Client: My target is a MaoC-like domain-containing protein from Bacilli: MLNGARTKIGKKIDEIAVGERIHLVETIEDKDLLIYLGLTNDNNPLYIQHEYAKDTFFKKPIVPTIMLNGIVTSAISKHLPGPGSHIREQNIIYLEPVYHYETIEFLLEVQHIDYENNIVSIQVDAMNKSHQQVLHGILKVLPPI

The starting design is a 71-residue minibinder: SREQIIKENYIYGIILIKALQGVKTEGWFDELDKKSNAELKAIYDEALRTAPPEIQAMVRDVMRKVGLDPN

Structure prediction before any mutation:
């Protein structure tokens, strides 16, 4: 347990390598979406209201893009670099919409390490089951010290 | 329509109440959408009434904040 407490902190910059990657498979369920909307006071009908969404380009309610971002940031906090990480900057483009209960695959890969500034650049790509791109981006992360 | 909006509010209220108690609710929107508003109101009221008090409070708070309060 003492060693477990020490190993709770993620990788320091010298423990991270360019090309290091993680894969995640996630599905967003209605419960989590409703809790997110309540947490943020977000009542945008595009996210929940079928009657509204049916007349839009999307035809059905979509998952808020920031919830997809939350999966990415959670992966960084949990796995690469892991606990103690701080996301300093992110630049993400959202492409194909994600619908409720859709399963999305995320790939995160270390692209660059700036040892002078203690910054790790991580590229993220996410795809749906039809192999369509859902998001693409890069995050600049301060690993734990 | 307003009637469909009210219906969807009941549907998501029911889903939230049950999912917070660990029920798997995938596919429930389509099944509940087949019911009348009166049926859904009755299901929602019963589900809320019989839920633990902390779940009742959370559901009322979430539904109000997201503008889905059916009342």

How does it sit?

Consultant: Binder helix 1 runs from target Q49, H50 and E51 to the target helix bearing D30, K31 and L34. The following binder loop meets target Y101, and helix 2 touches target H50. Helix 4 and its trailing loop lie against target L37, G38, N41 and I48. The structures are computed, and every verdict on binding is a prediction drawn from a modeled interface, not a measurement.

Client: What does Q4R/E26K/L68Y do to the binder?

Consultant: Originally, Q4 touches target E51, E26 target Y101, and L68 target I48. Predicted binding is about the same, so the start remains the running best. R4 and K26 keep those partners, Y68 has no steady contact, and binder V62 gains target G38.

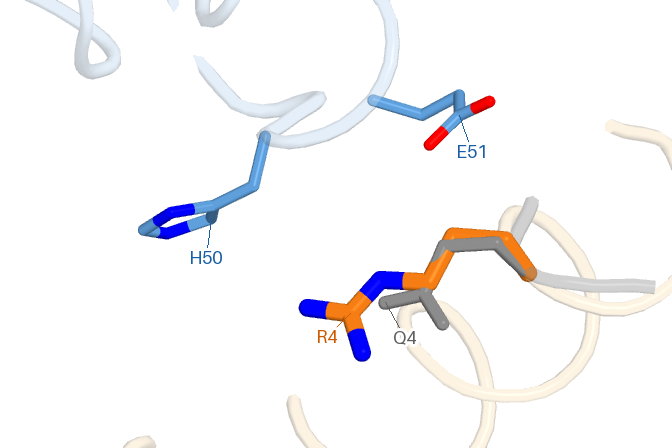
Q4R beside target H50 and E51, with the old side chain gray, the new one orange and target residues blue. Each close-up shows one of several predicted models, with close polar atoms joined by dashes; some don't hold up in repeat predictions, and the text doesn't count them.

Client: And E8L/E26P/F29L?

Consultant: E8 hydrogen-bonds to the backbone of target H50 and E51, while E26 and F29 rest on target Y101 and H50, respectively. This mutant is a poorer predicted binder, with no reliable placement. Leucine cannot supply E8's side-chain hydrogen bonds, which may contribute.

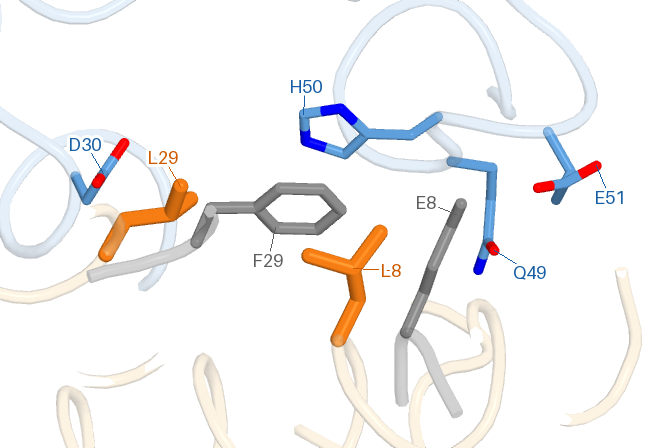
E8L and F29L near target D30, H50 and E51.

Client: What about Q4H/E8A/E26M?

Consultant: Q4 and E8 both lean on target E51, and E26 on target Y101. The result is a much poorer predicted binder whose position is uncertain. Alanine plausibly lacks the reach and polarity to replace glutamate.

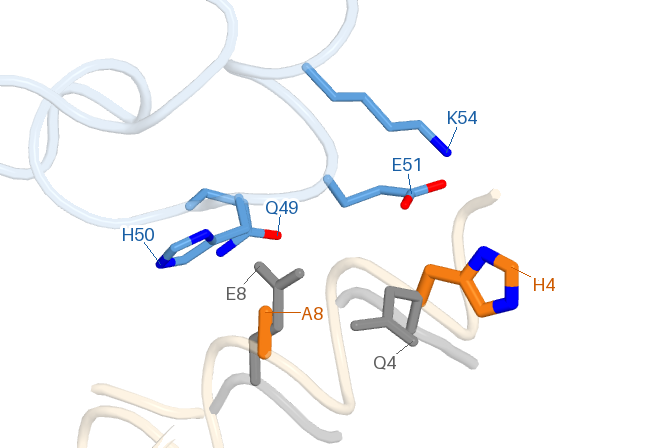
E8A and Q4H, laid onto the earlier design's pose, near target H50, E51 and K54.

Client: How does S1K/Q4Y/E8H fare?

Consultant: All three original residues contact target E51, S1 through a backbone hydrogen bond. It is a poorer predicted binder. No dependable pose emerges; perhaps the new rings fit this polar patch badly.

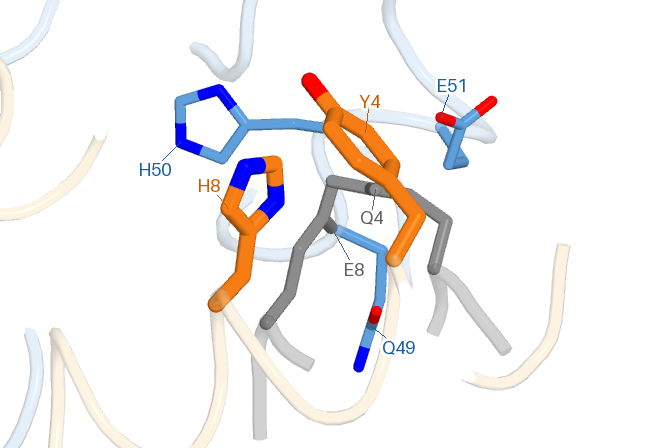
E8H and Q4Y beside target Q49, H50 and E51.

Client: And Q4F/E8R/F29M?

Consultant: Q4 touches target E51, E8 sits near that same negative charge, and F29 touches target H50. This too is a poorer predicted binder, without a settled pose. Arginine removes the like-charge pairing, but glutamate's backbone bonds may matter more.

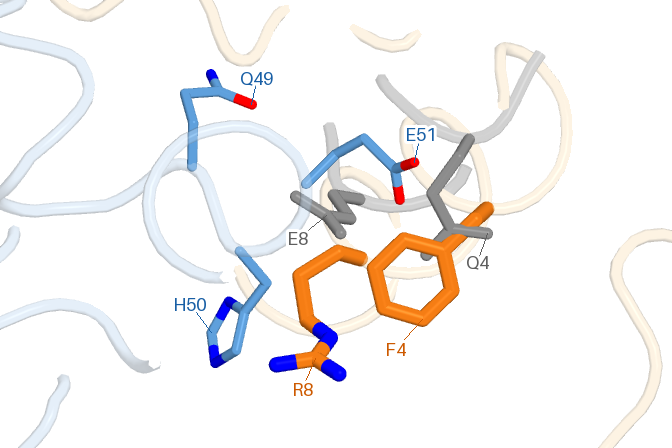
E8R and Q4F with target Q49, H50 and E51.

Client: What happens with E26K/V62I/L68Y?

Consultant: E26 meets target Y101 and L68 target I48, while V62, in helix 4, only grazes target L34 and G38. This is a better predicted binder and becomes the running best. I62 rests against target I35 and G38, K26 keeps target Y101, and Y68 brushes target Q49. Isoleucine's extra carbon may fill a gap, though its effect is not isolated.

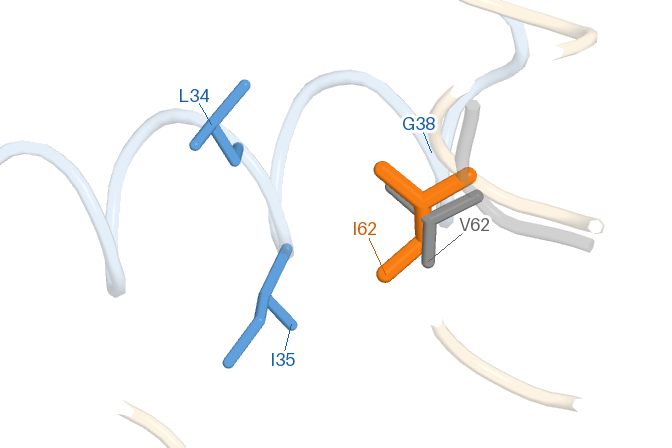
V62I beside target L34, I35 and G38.

Client: From there, A19S/K26T/I62L?

Consultant: A19 lies against target K31, K26 against target Y101, and I62 against target I35 and G38. The mutant is a poorer predicted binder. Those contacts all persist, and binder Y68 gains target I48, so the contacts don't explain the drop.

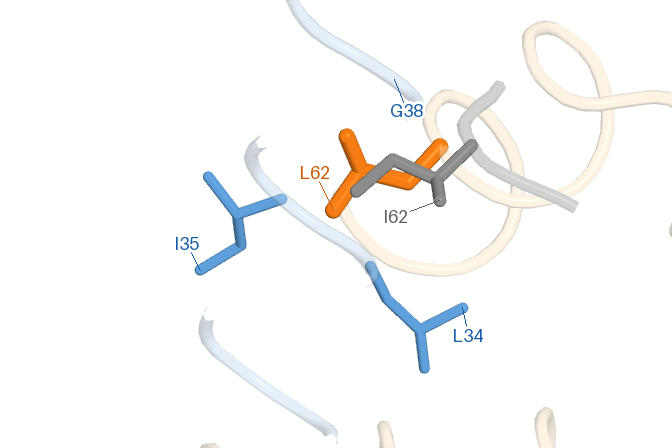
I62L beside target L34, I35 and G38.

Client: And A19G/K26E/I62V, at the same positions?

Consultant: Starting from those same contacts, it is a comparable predicted binder, and the running best stands. G19 scarcely reaches target K31, V62 meets target L34 and G38, and binder L20 gains target I35. Apparently neither K26 nor I62 is essential here.

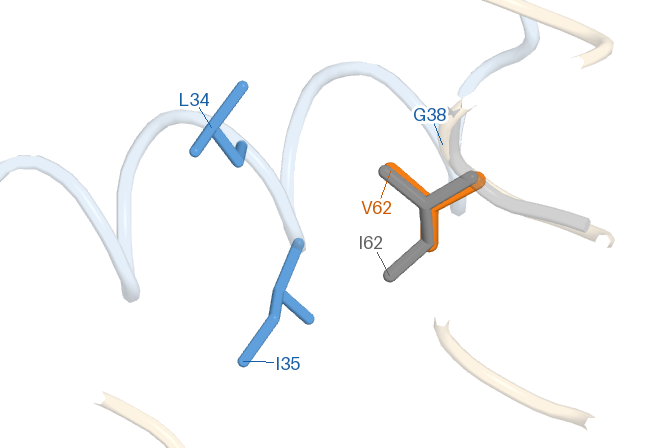
I62V with target L34, I35 and G38.

Client: What of I5N/E8K/K65Q?

Consultant: I5 covers target Q49 and E51, E8 bonds to the adjacent target backbone, and K65 touches target G38. A far poorer predicted binder results, with no trustworthy pose. Losing hydrophobic packing and hydrogen bonds together may unseat helix 1.

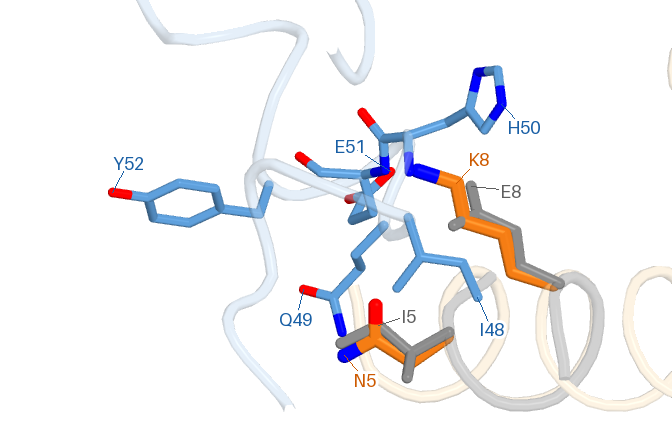
E8K and I5N, laid onto the earlier design's pose, near target I48 through Y52.

Client: How about M58Q/V66I/G67A?

Consultant: V66, in helix 4, touches target L37; M58 and G67 have no steady partner. This mutant is a much better predicted binder and becomes the running best. I66 spans target L37 and I48, A67 skims target N43, and Q58 still lacks a steady contact. Elsewhere, binder I5 gains a backbone hydrogen bond to target Q49, and binder E8 gains packing against target Q49 and E51, although binder Y12 loses packing against target D30 and H50. Fuller hydrophobic packing is a plausible reason, but the three changes share the credit.

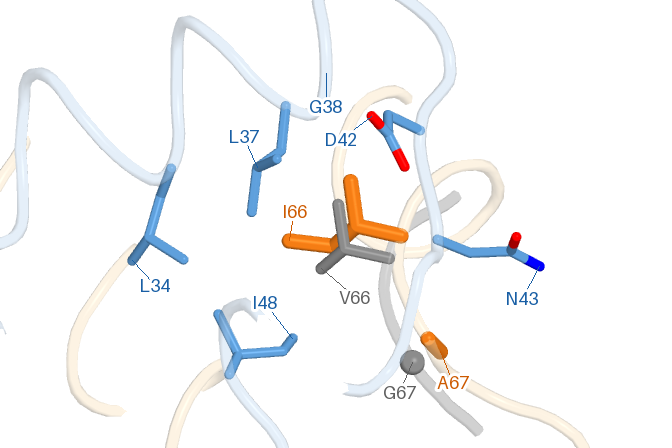
V66I and G67A near target L37, N43 and I48.

Client: On that design, S1N/I5V/L20S?

Consultant: S1 bonds to target E51, I5 lies on target Q49 and E51, and L20 on target I35. It is a poorer predicted binder. The backbone hydrogen bonds survive, but V5 stops packing against target Q49 and S20 merely grazes target K31. The smaller side chains at 5 and 20 probably bury less surface.

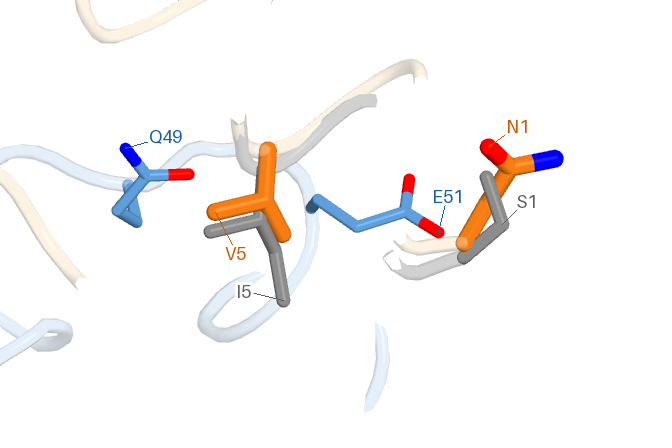
I5V and S1N beside target Q49 and E51.

Client: And E8Y/I15R/K65T?

Consultant: E8 nestles against target Q49, H50 and E51, I15 touches target D30, and K65 meets target G38 and N41. This gives a far poorer predicted binder that cannot be placed reliably. Tyrosine likely cannot reproduce glutamate's hydrogen-bonding geometry.

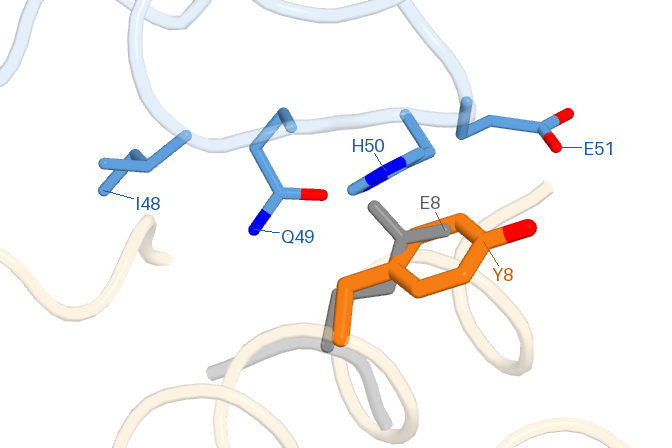
E8Y near target I48 through E51.

Client: What does Q4R/K26E/I66V do?

Consultant: Q4 touches target E51, K26 has packing and a backbone bond with target Y101, and I66 bridges target L37 and I48. The mutant is a much poorer predicted binder. Each position keeps its packing partners, but the backbone bond at 26 disappears. Binder I5 also loses target Q49, and binder I15 loses target D30, suggesting that the whole binder sits slightly differently.

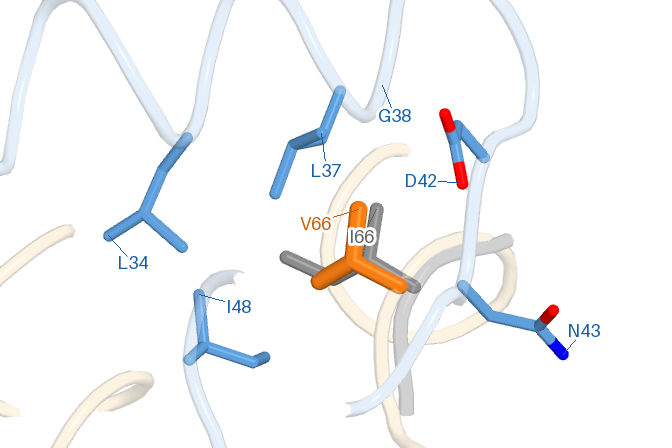
I66V near target L34, L37 and I48.

Client: And S1D/K65D/Y68L?

Consultant: S1 bonds to target E51, K65 lies along target G38 and N41, and Y68 now rests on target P45 and Q49. Here we get a far poorer predicted binder. D1 and L68 keep their partners, but D65 loses target G38 and binder I5 loses target Q49. Aspartate may be too short at 65, and added negative charge may suit this acidic surface badly.

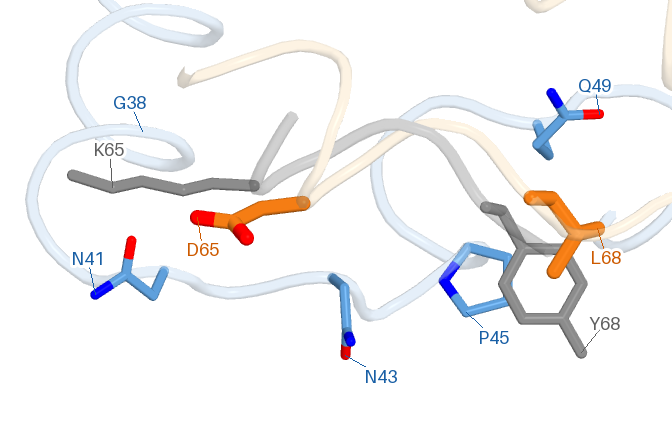
K65D and Y68L near target G38, N41, P45 and Q49.

Client: How does L16I/I66L/Y68F compare?

Consultant: L16 touches target L34, I66 target L37 and I48, and Y68 target P45 and Q49. It is a much poorer predicted binder. I16 and F68 hold their contacts, but L66 misses target I48. The hydrogen bonds from binder I5 to target Q49 and binder T25 to target D30 go too, as does binder I62's contact with target G38. Shape seems to matter beyond hydrophobicity.

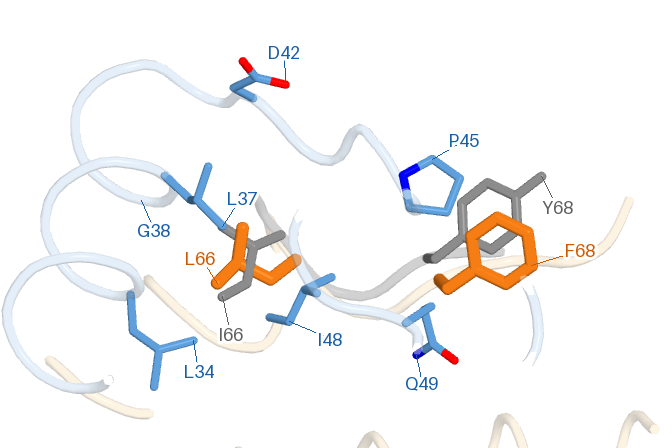
I66L and Y68F near target L37, P45, I48 and Q49.

Client: What about S1R/E8K/K26M?

Consultant: S1 and E8 hydrogen-bond to target E51, and K26 to target Y101. This is a far poorer predicted binder with no clear pose. Positive charge near target E51 again seems no substitute for E8's bonds.

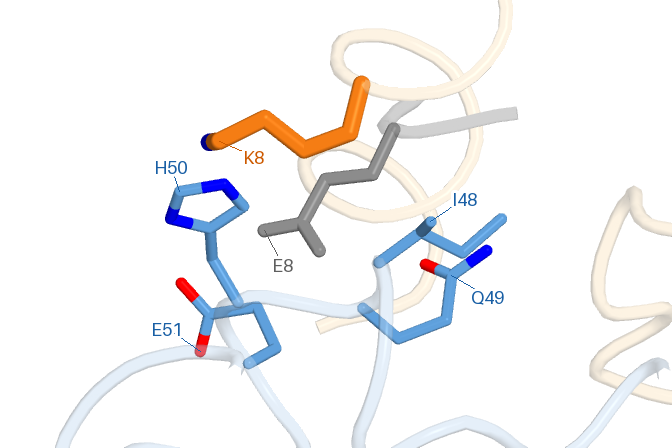
E8K beside target I48 through E51.

Client: And S1R/Q4H/I66N?

Consultant: S1 and Q4 meet target E51, while I66 sits on target L37 and I48. The outcome is a much poorer predicted binder, its placement unresolved. Burying a polar amide against two hydrophobic residues could be costly.

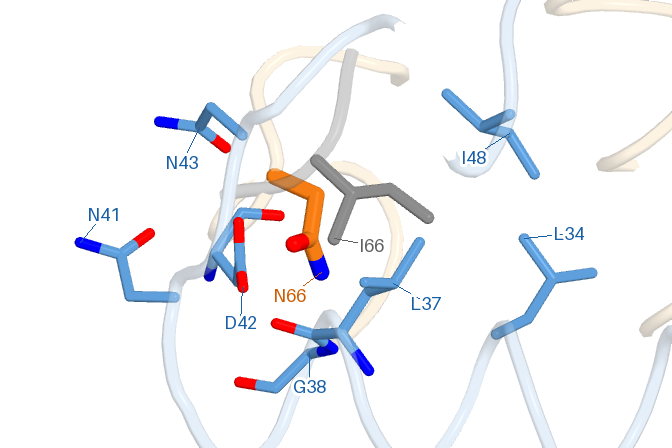
I66N near target L37, N41 and I48.

Client: What happens with I15Y/L16F/T25V?

Consultant: I15 touches target D30, L16 touches target L34, and T25 hydrogen-bonds to target D30 and Y101. This mutant is a far poorer predicted binder. Y15 adds a hydrogen bond to target Y101 and F16 reaches target I35, but V25, lacking a hydroxyl, loses steady contact. Binder K26 loses its bond to target Y101, and binder L20 and I66 lose target I35 and I48, respectively. The larger rings may displace their neighbors.

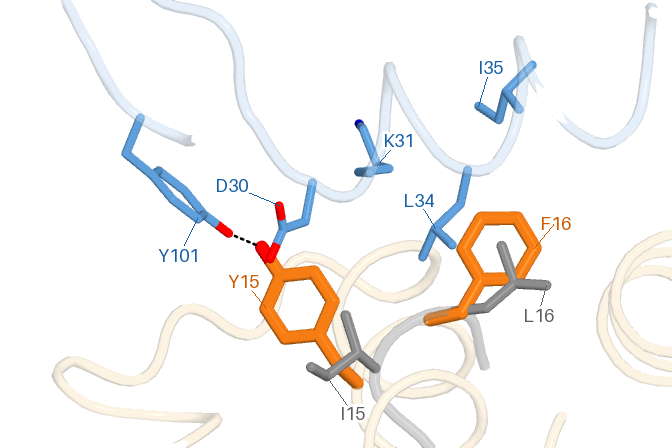
I15Y and L16F near target D30, L34, I35 and Y101.

Client: Which design is best overall?

Consultant: The one carrying E26K/V62I/L68Y and M58Q/V66I/G67A. It is a much better predicted binder than the start, with a confidently modeled interface: SREQIIKENYIYGIILIKALQGVKTKGWFDELDKKSNAELKAIYDEALRTAPPEIQAQVRDIMRKIAYDPN

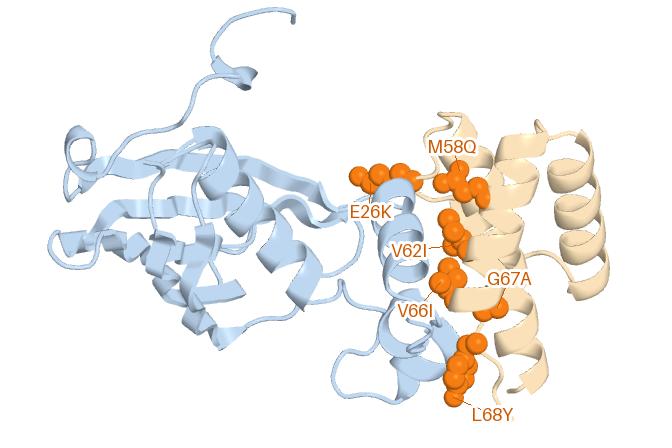
The final complex, with the target pale blue, the binder pale orange and side chains that differ from the start as orange spheres.

Client: So what does this target want from a binder?

Consultant: The predictions favor a polar anchor beside closely fitted hydrophobic packing. Keep binder E8 bonded to the backbone of target H50 and E51: every mutant replacing it loses a reliable pose, though always alongside other changes. They also favor isoleucine at binder position 5 against target Q49, and a small hydroxyl-bearing side chain at 25 for target D30 and Y101.

For packing, they favor binder Y12, L16 and L20 over target L34 and I35, isoleucine or valine at 62 beside target G38, and isoleucine at 66 across target L37 and I48. Binder K65's long side chain and Y68's ring cover the rim, at target N41 and P45.

As far as grouped changes can show, the predictions argue against trading E8 for a positive charge, shrinking the hydrophobic side chains at 5 and 20, crowding 15 and 16 with rings, adding acids at 1 and 65, or making 66 smaller, polar or differently branched.